A phenylalanine set in a helix, right beside an aspartate, marked the site chosen on this DUF5655 domain-containing protein from Sphingobacteriaceae. Around it, hydrophobic and acidic side chains were spread over helices, strands and loops. A 94-residue minibinder was edited against this surface in rounds, each made on the best design so far, the incumbent. The structures and binding effects described here, however believable, were computed and never measured.

Target sequence: MSWVCPKCERELPKPGQRHYCARVSLDSLFAGRPPELILVFDKILAEVADWDDVLIGTTPNCIVFTRRLTFLVIRPMKKELDIKFYSTVAHPEKPVIKSTAWGKKFENHIRISTLDDIRPGLFAYIRESYGML

Starting binder: SEERRRIVRRFIRAQGFFEPLKDIFKSPAQRAVVYIFAENVLREAQRRGLSEEQAREALKKFLEEVIRVGPSGLTFERAHRIAKRVKREIRRLQ

Folding the sequences together gives this model.
Amino acid sequence: MSWVCPKCERELPKPGQRHYCARVSLDSLFAGRPPELILVFDKILAEVADWDDVLIGTTPNCIVFTRRLTFLVIRPMKKELDIKFYSTVAHPEKPVIKSTAWGKKFENHIRISTLDDIRPGLFAYIRESYGML
Amino acid sequence: SEERRRIVRRFIRAQGFFEPLKDIFKSPAQRAVVYIFAENVLREAQRRGLSEEQAREALKKFLEEVIRVGPSGLTFERAHRIAKRVKREIRRLQ
Repeated sequence: MSWVCPKCERELPKPGQRHYCARVSLDSLFAGRPPELILVFDKILAEVADWDDVLIGTTPNCIVFTRRLTFLVIRPMKKELDIKFYSTVAHPEKPVIKSTAWGKKFENHIRISTLDDIRPGLFAYIRESYGML
Repeated sequence: SEERRRIVRRFIRAQGFFEPLKDIFKSPAQRAVVYIFAENVLREAQRRGLSEEQAREALKKFLEEVIRVGPSGLTFERAHRIAKRVKREIRRLQ
């Protein structure tokens, strides 16, 4: 059963779950950044938002996607979107630029600046992360 | 999905929501979020075999709620919840 915080209205998997409890405007996340980053984000959101049981939240710098656990974090940066996702095995291969062990899983990063940088494998990585339980 | 978003924008314009949406949500990011979740609602209606009229009414309901929330109140969380509520109503129709 999901819970909507009465203060910030973020939807969370559990009642009273700890979180960054503040409302974050859509404008603040992309303010001053290249307009193409919005288009890249739009394409990722369009694919992922319709997946079962997805909750979408924000922090001051990130859009966070949760299915029981966080499976995707998108951070708009000066020139790129940083795409963070998880796995049970290391991904030392391109386009993953960083794959770091964290307990029993790996934290992986891909950075994308244009629509052309979106390769077929990106959604496979995100789907792998989405399926971890 | 780019073509579907273009179709949704044409539908929104045809229903008279385009100008209020542009005037209210001046941020490209806000409008992108609205269009994505409008597309999600339309796809659910199509998946459920709703008539064109039923699909139009569902989309209208979504857009009216988003406009009522307005630019200061619109977050990813709110837009997503509105879309989910409308999709639940679609799933309850025969």

Round 1 tried S27N in a binder loop. The starting design could not be placed reliably on the target, so Ser27 had no assignable partners. S27N — predicted call: worse. The variant could not be placed either, leaving no contacts to explain why an amide fared worse than a small hydroxyl. The starting design remained the incumbent.

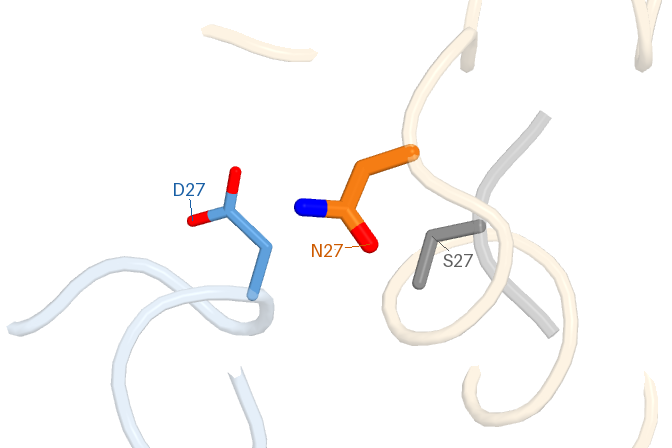
S27N near target Asp27, with the old side chain in gray, the new one in orange and the target residue in blue. Each close-up shows one of several predicted models, with close polar atoms joined by dashes; the text goes by what most predictions agree on, which may be fewer bonds.

Round 2 made K84N in binder helix 5, exchanging a long cationic side chain, whose partners were likewise unknown, for a short neutral one. Basically, K84N pushed predicted binding downward. The binding mode stayed unresolved. Giving up a positive charge may be costly against so acidic a site, but no contact was available to support that inference.

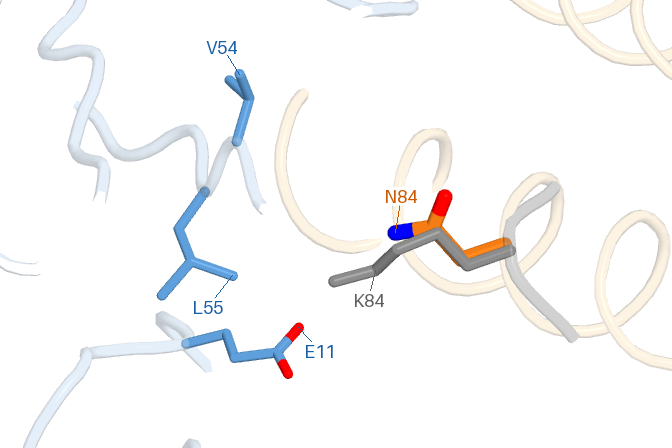
K84N, shown with target Glu11, Val54 and Leu55.

Round 3 introduced R43P in binder helix 3, where Arg43 had no established contacts. Following R43P, the binder was predicted to bind the target more weakly. Again no dependable complex emerged. Proline lacks the backbone amide hydrogen that a helix relies on, so distortion of helix 3 was a plausible cause, as was the loss of the arginine's charge.

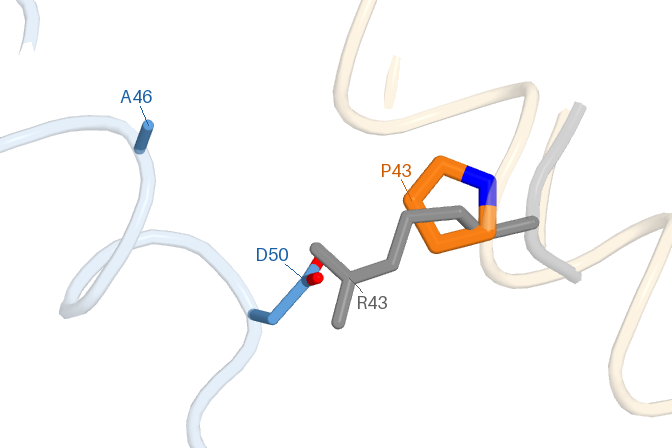
R43P, shown with target Ala46 and Asp50.

Round 4 returned to binder Ser27, still without known partners, and made S27H. Carrying S27H, the binder was expected to bind worse than the incumbent. Its position on the target remained uncertain. Both histidine and asparagine are larger than serine, which suggested that this loop prefers a small side chain, though no contacts confirmed it.

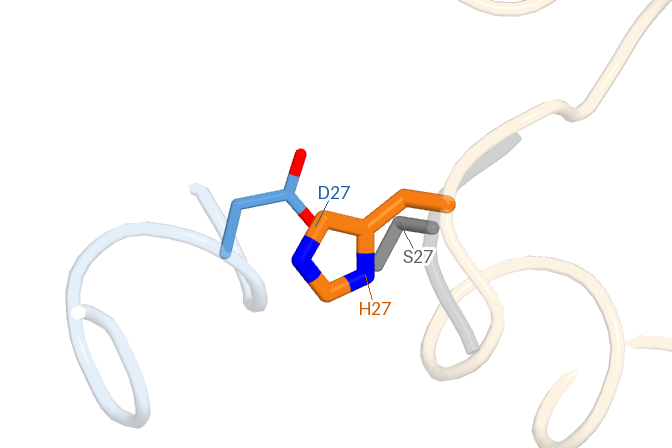
S27H, shown with target Asp27.

Round 5 made I36V, trimming one carbon from a binder helix 3 side chain whose contacts were undefined. I36V — predicted call: far better. The binder now settled into a definite position, with Val36 resting against target Asp42, Leu45 and Ala46. The likely reason was fit: this face of the target helix seemed to have room for a compact branched side chain and little more. I36V was carried forward in the new incumbent.

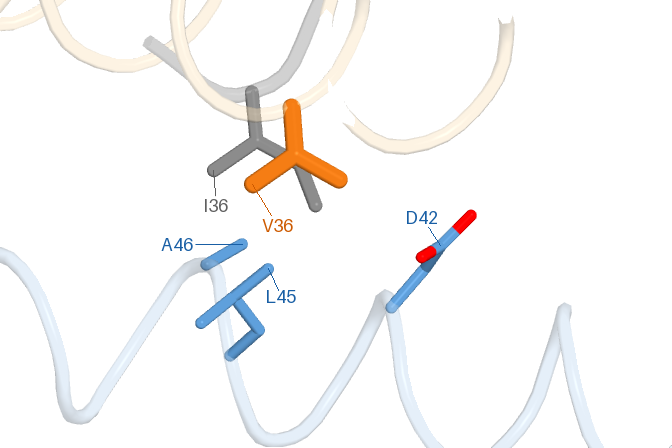
I36V, shown with target Asp42, Leu45 and Ala46.

Round 6 tried N40D, one turn further along binder helix 3, where Asn40 only grazed target Ala46, Ala49 and Asp50. Basically, N40D pushed modelled binding steeply downward. The complex could no longer be modelled reliably. Aspartate has nearly the shape of asparagine, so charge was the probable cause, with the new carboxylate repelled by target Asp50 and poorly solvated beside the alanines. Asn40 stayed.

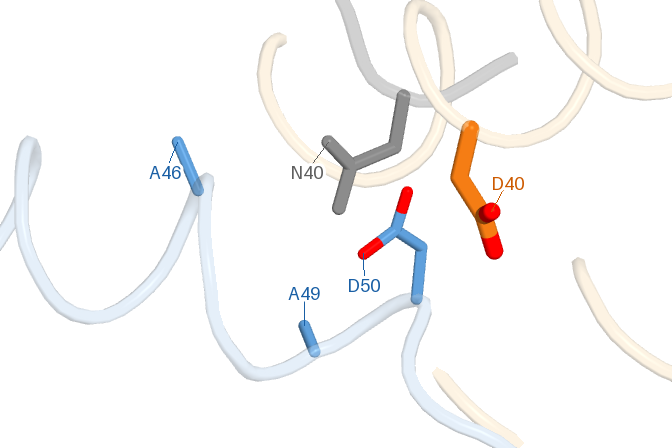
N40D, shown with target Ala46, Ala49 and Asp50.

Round 7 made R81H in binder helix 5. Arg81 lay against target Val4 and held target Glu9 through both a salt bridge and a hydrogen bond to its backbone. Following R81H, the binder was predicted to bind about as strongly as before. His81 made no lasting contact with the target. Elsewhere, binder Arg5 and Arg9 gained salt bridges to target Asp42 and binder Pro28 met target Ile38, while binder Val36, Phe37 and His80 lost their respective contacts with target Asp42, Leu45 and Ala49. The gains may have offset the losses, and the incumbent kept Arg81.

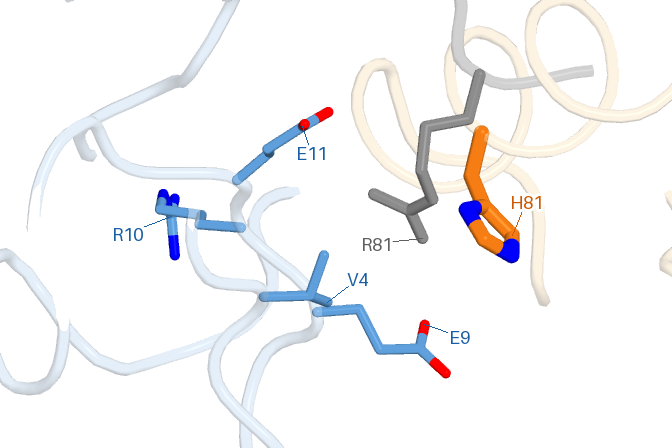
R81H, shown with target Val4, Glu9, Arg10 and Glu11.

Round 8 placed L74K in a binder loop, where Leu74 leaned on target Leu26. Carrying L74K, the binder was computed to bind much like the incumbent. Lys74 found different neighbours, touching target Cys8, Glu9 and Arg23 and hydrogen bonding to Thr58 and the backbone of Ala22. Other contacts shifted too: binder Gln30 moved from target Leu26 to Asp27, and binder Phe76 left target Leu29. Trading hydrophobic contact for polar bonds, which must compete with water, apparently brought no net benefit. The edit was not kept.

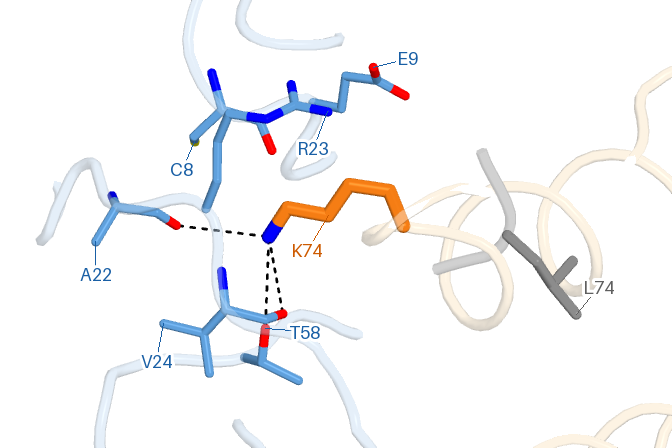
L74K, with the old binder laid onto the new pose, shown with target Cys8, Glu9, Ala22, Arg23, Val24 and Thr58.

Round 9 made A29I near the start of binder helix 3, where the methyl group of Ala29 reached only target Ile38. A29I — predicted call: far better. Ile29 spread across target Leu26, Phe30, Ile38 and Phe41. Binder Pro28 also met target Ile38, and target Asp42 gained contact with binder Ala32 and a salt bridge from binder Arg5, while binder Val36, Phe37 and His80 gave up some contacts. Much of that rearrangement had also accompanied R81H without benefit, so the gain probably came from isoleucine filling a hydrophobic pocket that alanine left mostly empty. The incumbent became I36V/A29I.

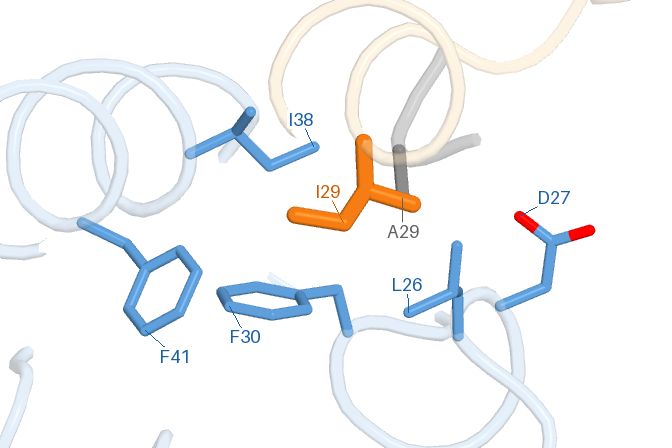
A29I, shown with target Leu26, Asp27, Phe30, Ile38 and Phe41.

Round 10 made V36I, restoring the starting residue at a point where binder Val36 sat against target Leu45 and Ala46. Basically, V36I pushed predicted binding a long way downward. Ile36 kept both partners and added target Asp42, but binder Pro28 lost target Ile38 and binder Ala32 lost Asp42. The extra carbon seemed to prop the start of helix 3 away from the target, in agreement with round 5. Val36 was retained.

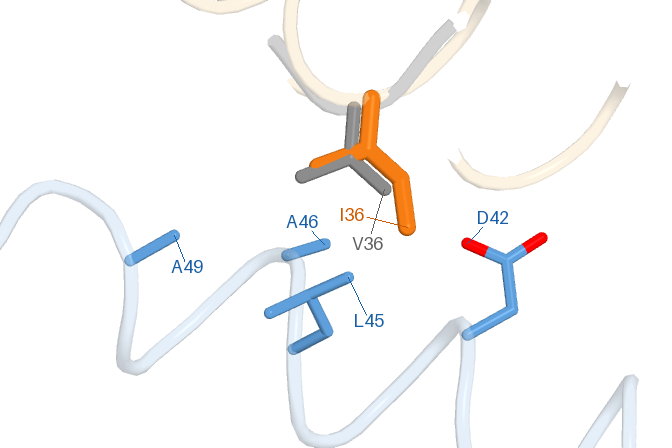
V36I, shown with target Asp42, Leu45, Ala46 and Ala49.

Round 11 tried N40K. In this incumbent, binder Asn40 rested against target Asp50. Following N40K, the binder was expected to bind the target far more weakly. Lys40 touched target Ala46 and Asp50 and hydrogen bonded to the Ala46 backbone, yet formed no salt bridge, and binder Gln30 lost target Leu26. Taken with N40D, this suggested that a charge of either sign was hard to accommodate here, perhaps because it shed water without finding an ionic partner. The edit was dropped.

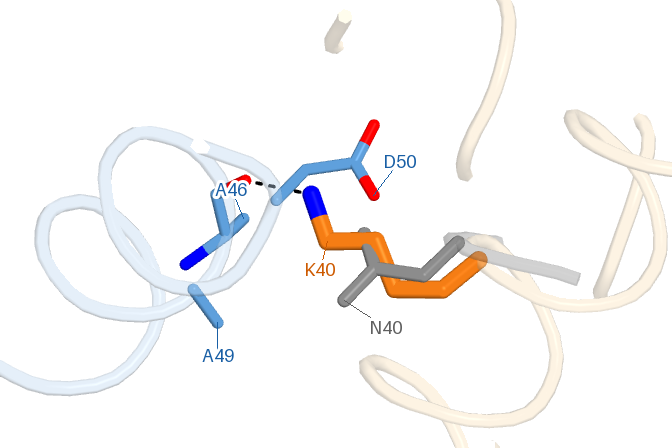
N40K, shown with target Ala46, Ala49 and Asp50.

Round 12 made N40L, replacing the same binder amide beside target Asp50 with a hydrocarbon of similar size. Carrying N40L, the binder was predicted to bind about as well as the incumbent. Leu40 covered target Ala46, Ala49 and Asp50, and binder Val36 and Phe37 gained contacts nearby. Toward the start of the helix, however, binder Pro28 and Ala32 lost theirs, and binder Ile29 exchanged target Phe41 for Asp27. An uncharged residue appeared to be tolerated, with closer packing here balanced by looser packing there. The incumbent stood.

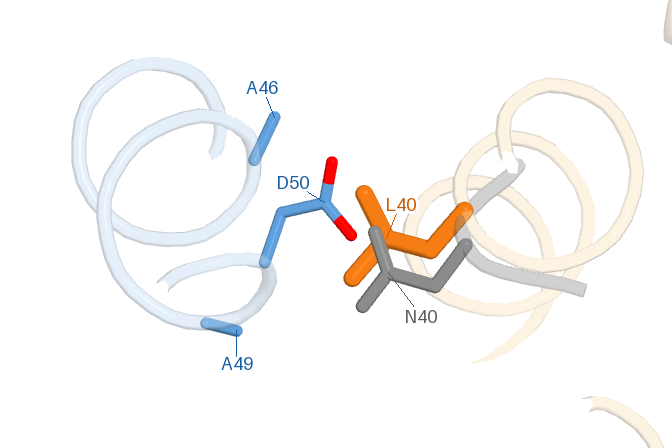
N40L, shown with target Ala46, Ala49 and Asp50.

Round 13 introduced Q30K in binder helix 3, where Gln30 lay against target Leu26. Q30K — predicted call: better. Lys30 kept that contact and added a salt bridge to target Asp27. Lysine likely suited the spot because its aliphatic stem could cover the leucine while its amine reached the acid. There were apparent costs: binder Glu44 came close to the like-charged target Asp50, and binder Leu74, Phe76 and Glu77 drew away from target Leu26, Leu29 and Arg10, respectively. The incumbent became I36V/A29I/Q30K.

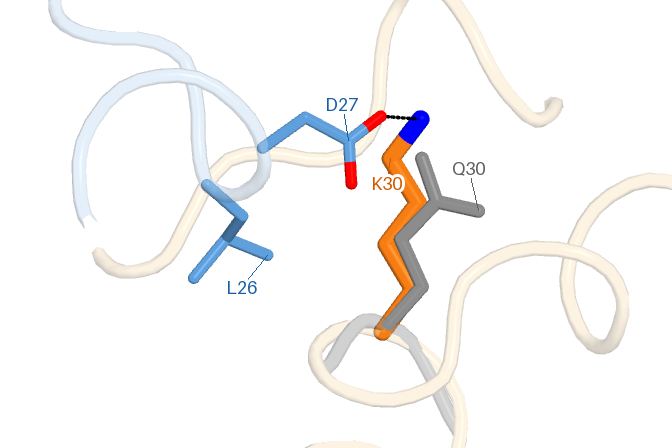
Q30K, shown with target Leu26 and Asp27.

Round 14 tried L74Y in the binder loop, where Leu74 now only brushed target Leu26. Basically, L74Y pushed computed binding neither up nor down. Tyr74 made the same glancing contact, while binder Glu77 regained target Arg10 and binder Arg78 lost its packing against target Glu9. With leucine, lysine and tyrosine faring alike, this position seemed to contribute little. Leu74 stayed.

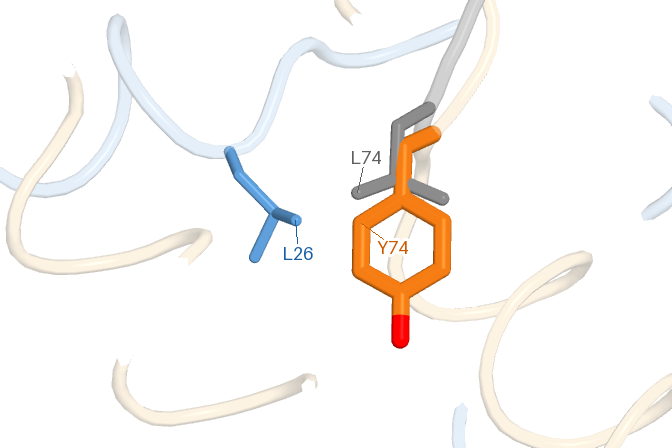
L74Y, shown with target Leu26.

Round 15 made F37E in binder helix 3, where the ring of Phe37 met target Ile56. Following F37E, the binder was modelled as binding about as strongly as before. Glu37 only skimmed target Ala49 and Ile56. In binder helix 5, Phe76 swapped target Leu45 for Leu29, and His80 swapped target Leu55 for Ala49. The ring was probably not essential, or these neighbours adjusted enough to cover its loss. The edit was not adopted.

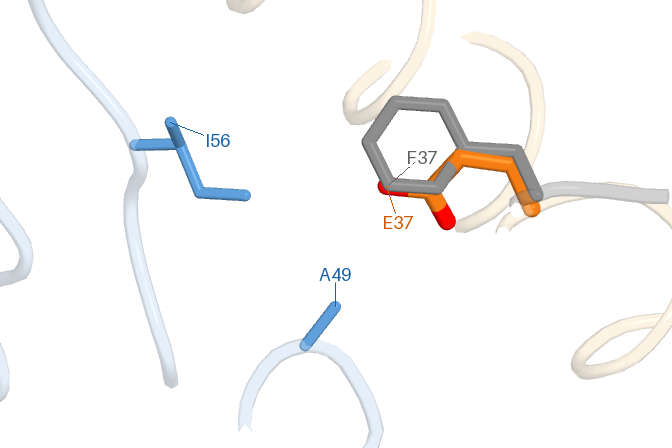
F37E, shown with target Ala49 and Ile56.

Round 16 repeated N40K, now with Lys30 present and binder Asn40 still against target Asp50. Carrying N40K, the binder was predicted to bind worse than the incumbent, though by less than in round 11. Lys40 again touched target Ala46 and Asp50 and bonded to the Ala46 backbone, while binder Arg47 lost its salt bridge to Asp50. The lysine may have disrupted an existing ion pair without supplying its own, consistent with this position's apparent preference for neutral residues.

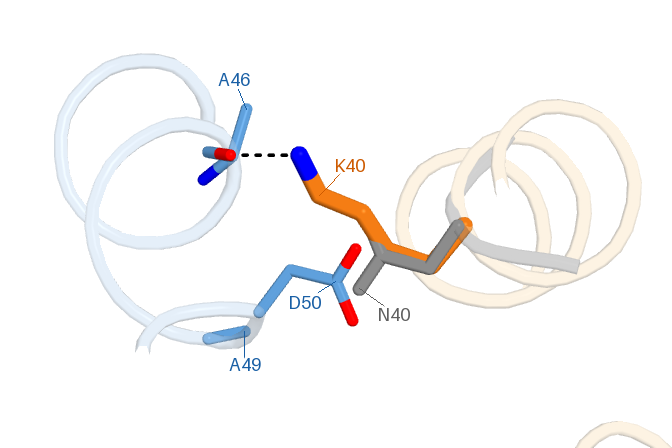
N40K in the binder carrying Lys30, shown with target Ala46, Ala49 and Asp50.

The best design overall was I36V/A29I/Q30K, which had a confidently modelled interface and was predicted to bind far better than the start.

Final binder: SEERRRIVRRFIRAQGFFEPLKDIFKSPIKRAVVYVFAENVLREAQRRGLSEEQAREALKKFLEEVIRVGPSGLTFERAHRIAKRVKREIRRLQ

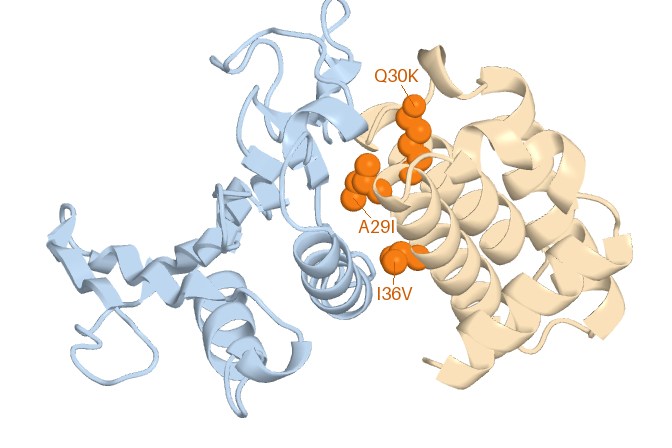
The whole final complex, with the target in pale blue, the binder in pale orange and the side chains changed by I36V/A29I/Q30K as orange spheres.

The predictions favored a binder whose helix 3 matched the target's hydrophobic surface closely in size. Binder position 29 needed a substantial hydrophobic side chain, isoleucine, among target Leu26, Phe30, Ile38 and Phe41, whereas position 36 needed the smaller valine against target Leu45 and Ala46. Lysine at binder position 30 paired with target Asp27. In binder helix 5, Phe76 lay across target Leu26, Phe41, Leu45, Ile56, Thr58 and Ile63, and binder Glu77 hydrogen bonded to Thr58, though neither position was edited. Around this core, binder Arg5, Arg78 and Lys84 paired with target Asp42, Glu9 and Glu11, and binder Arg47 and Lys87 with target Asp50.

Binder positions 37, 74 and 81 tolerated the replacements tried, and position 40 did best uncharged, as asparagine or leucine. The predictions argued against extra bulk at 36 and against aspartate or lysine at 40, despite the target acid next door. With less structural support, they also favored keeping binder Ser27 and Lys84 and avoiding proline in the middle of helix 3.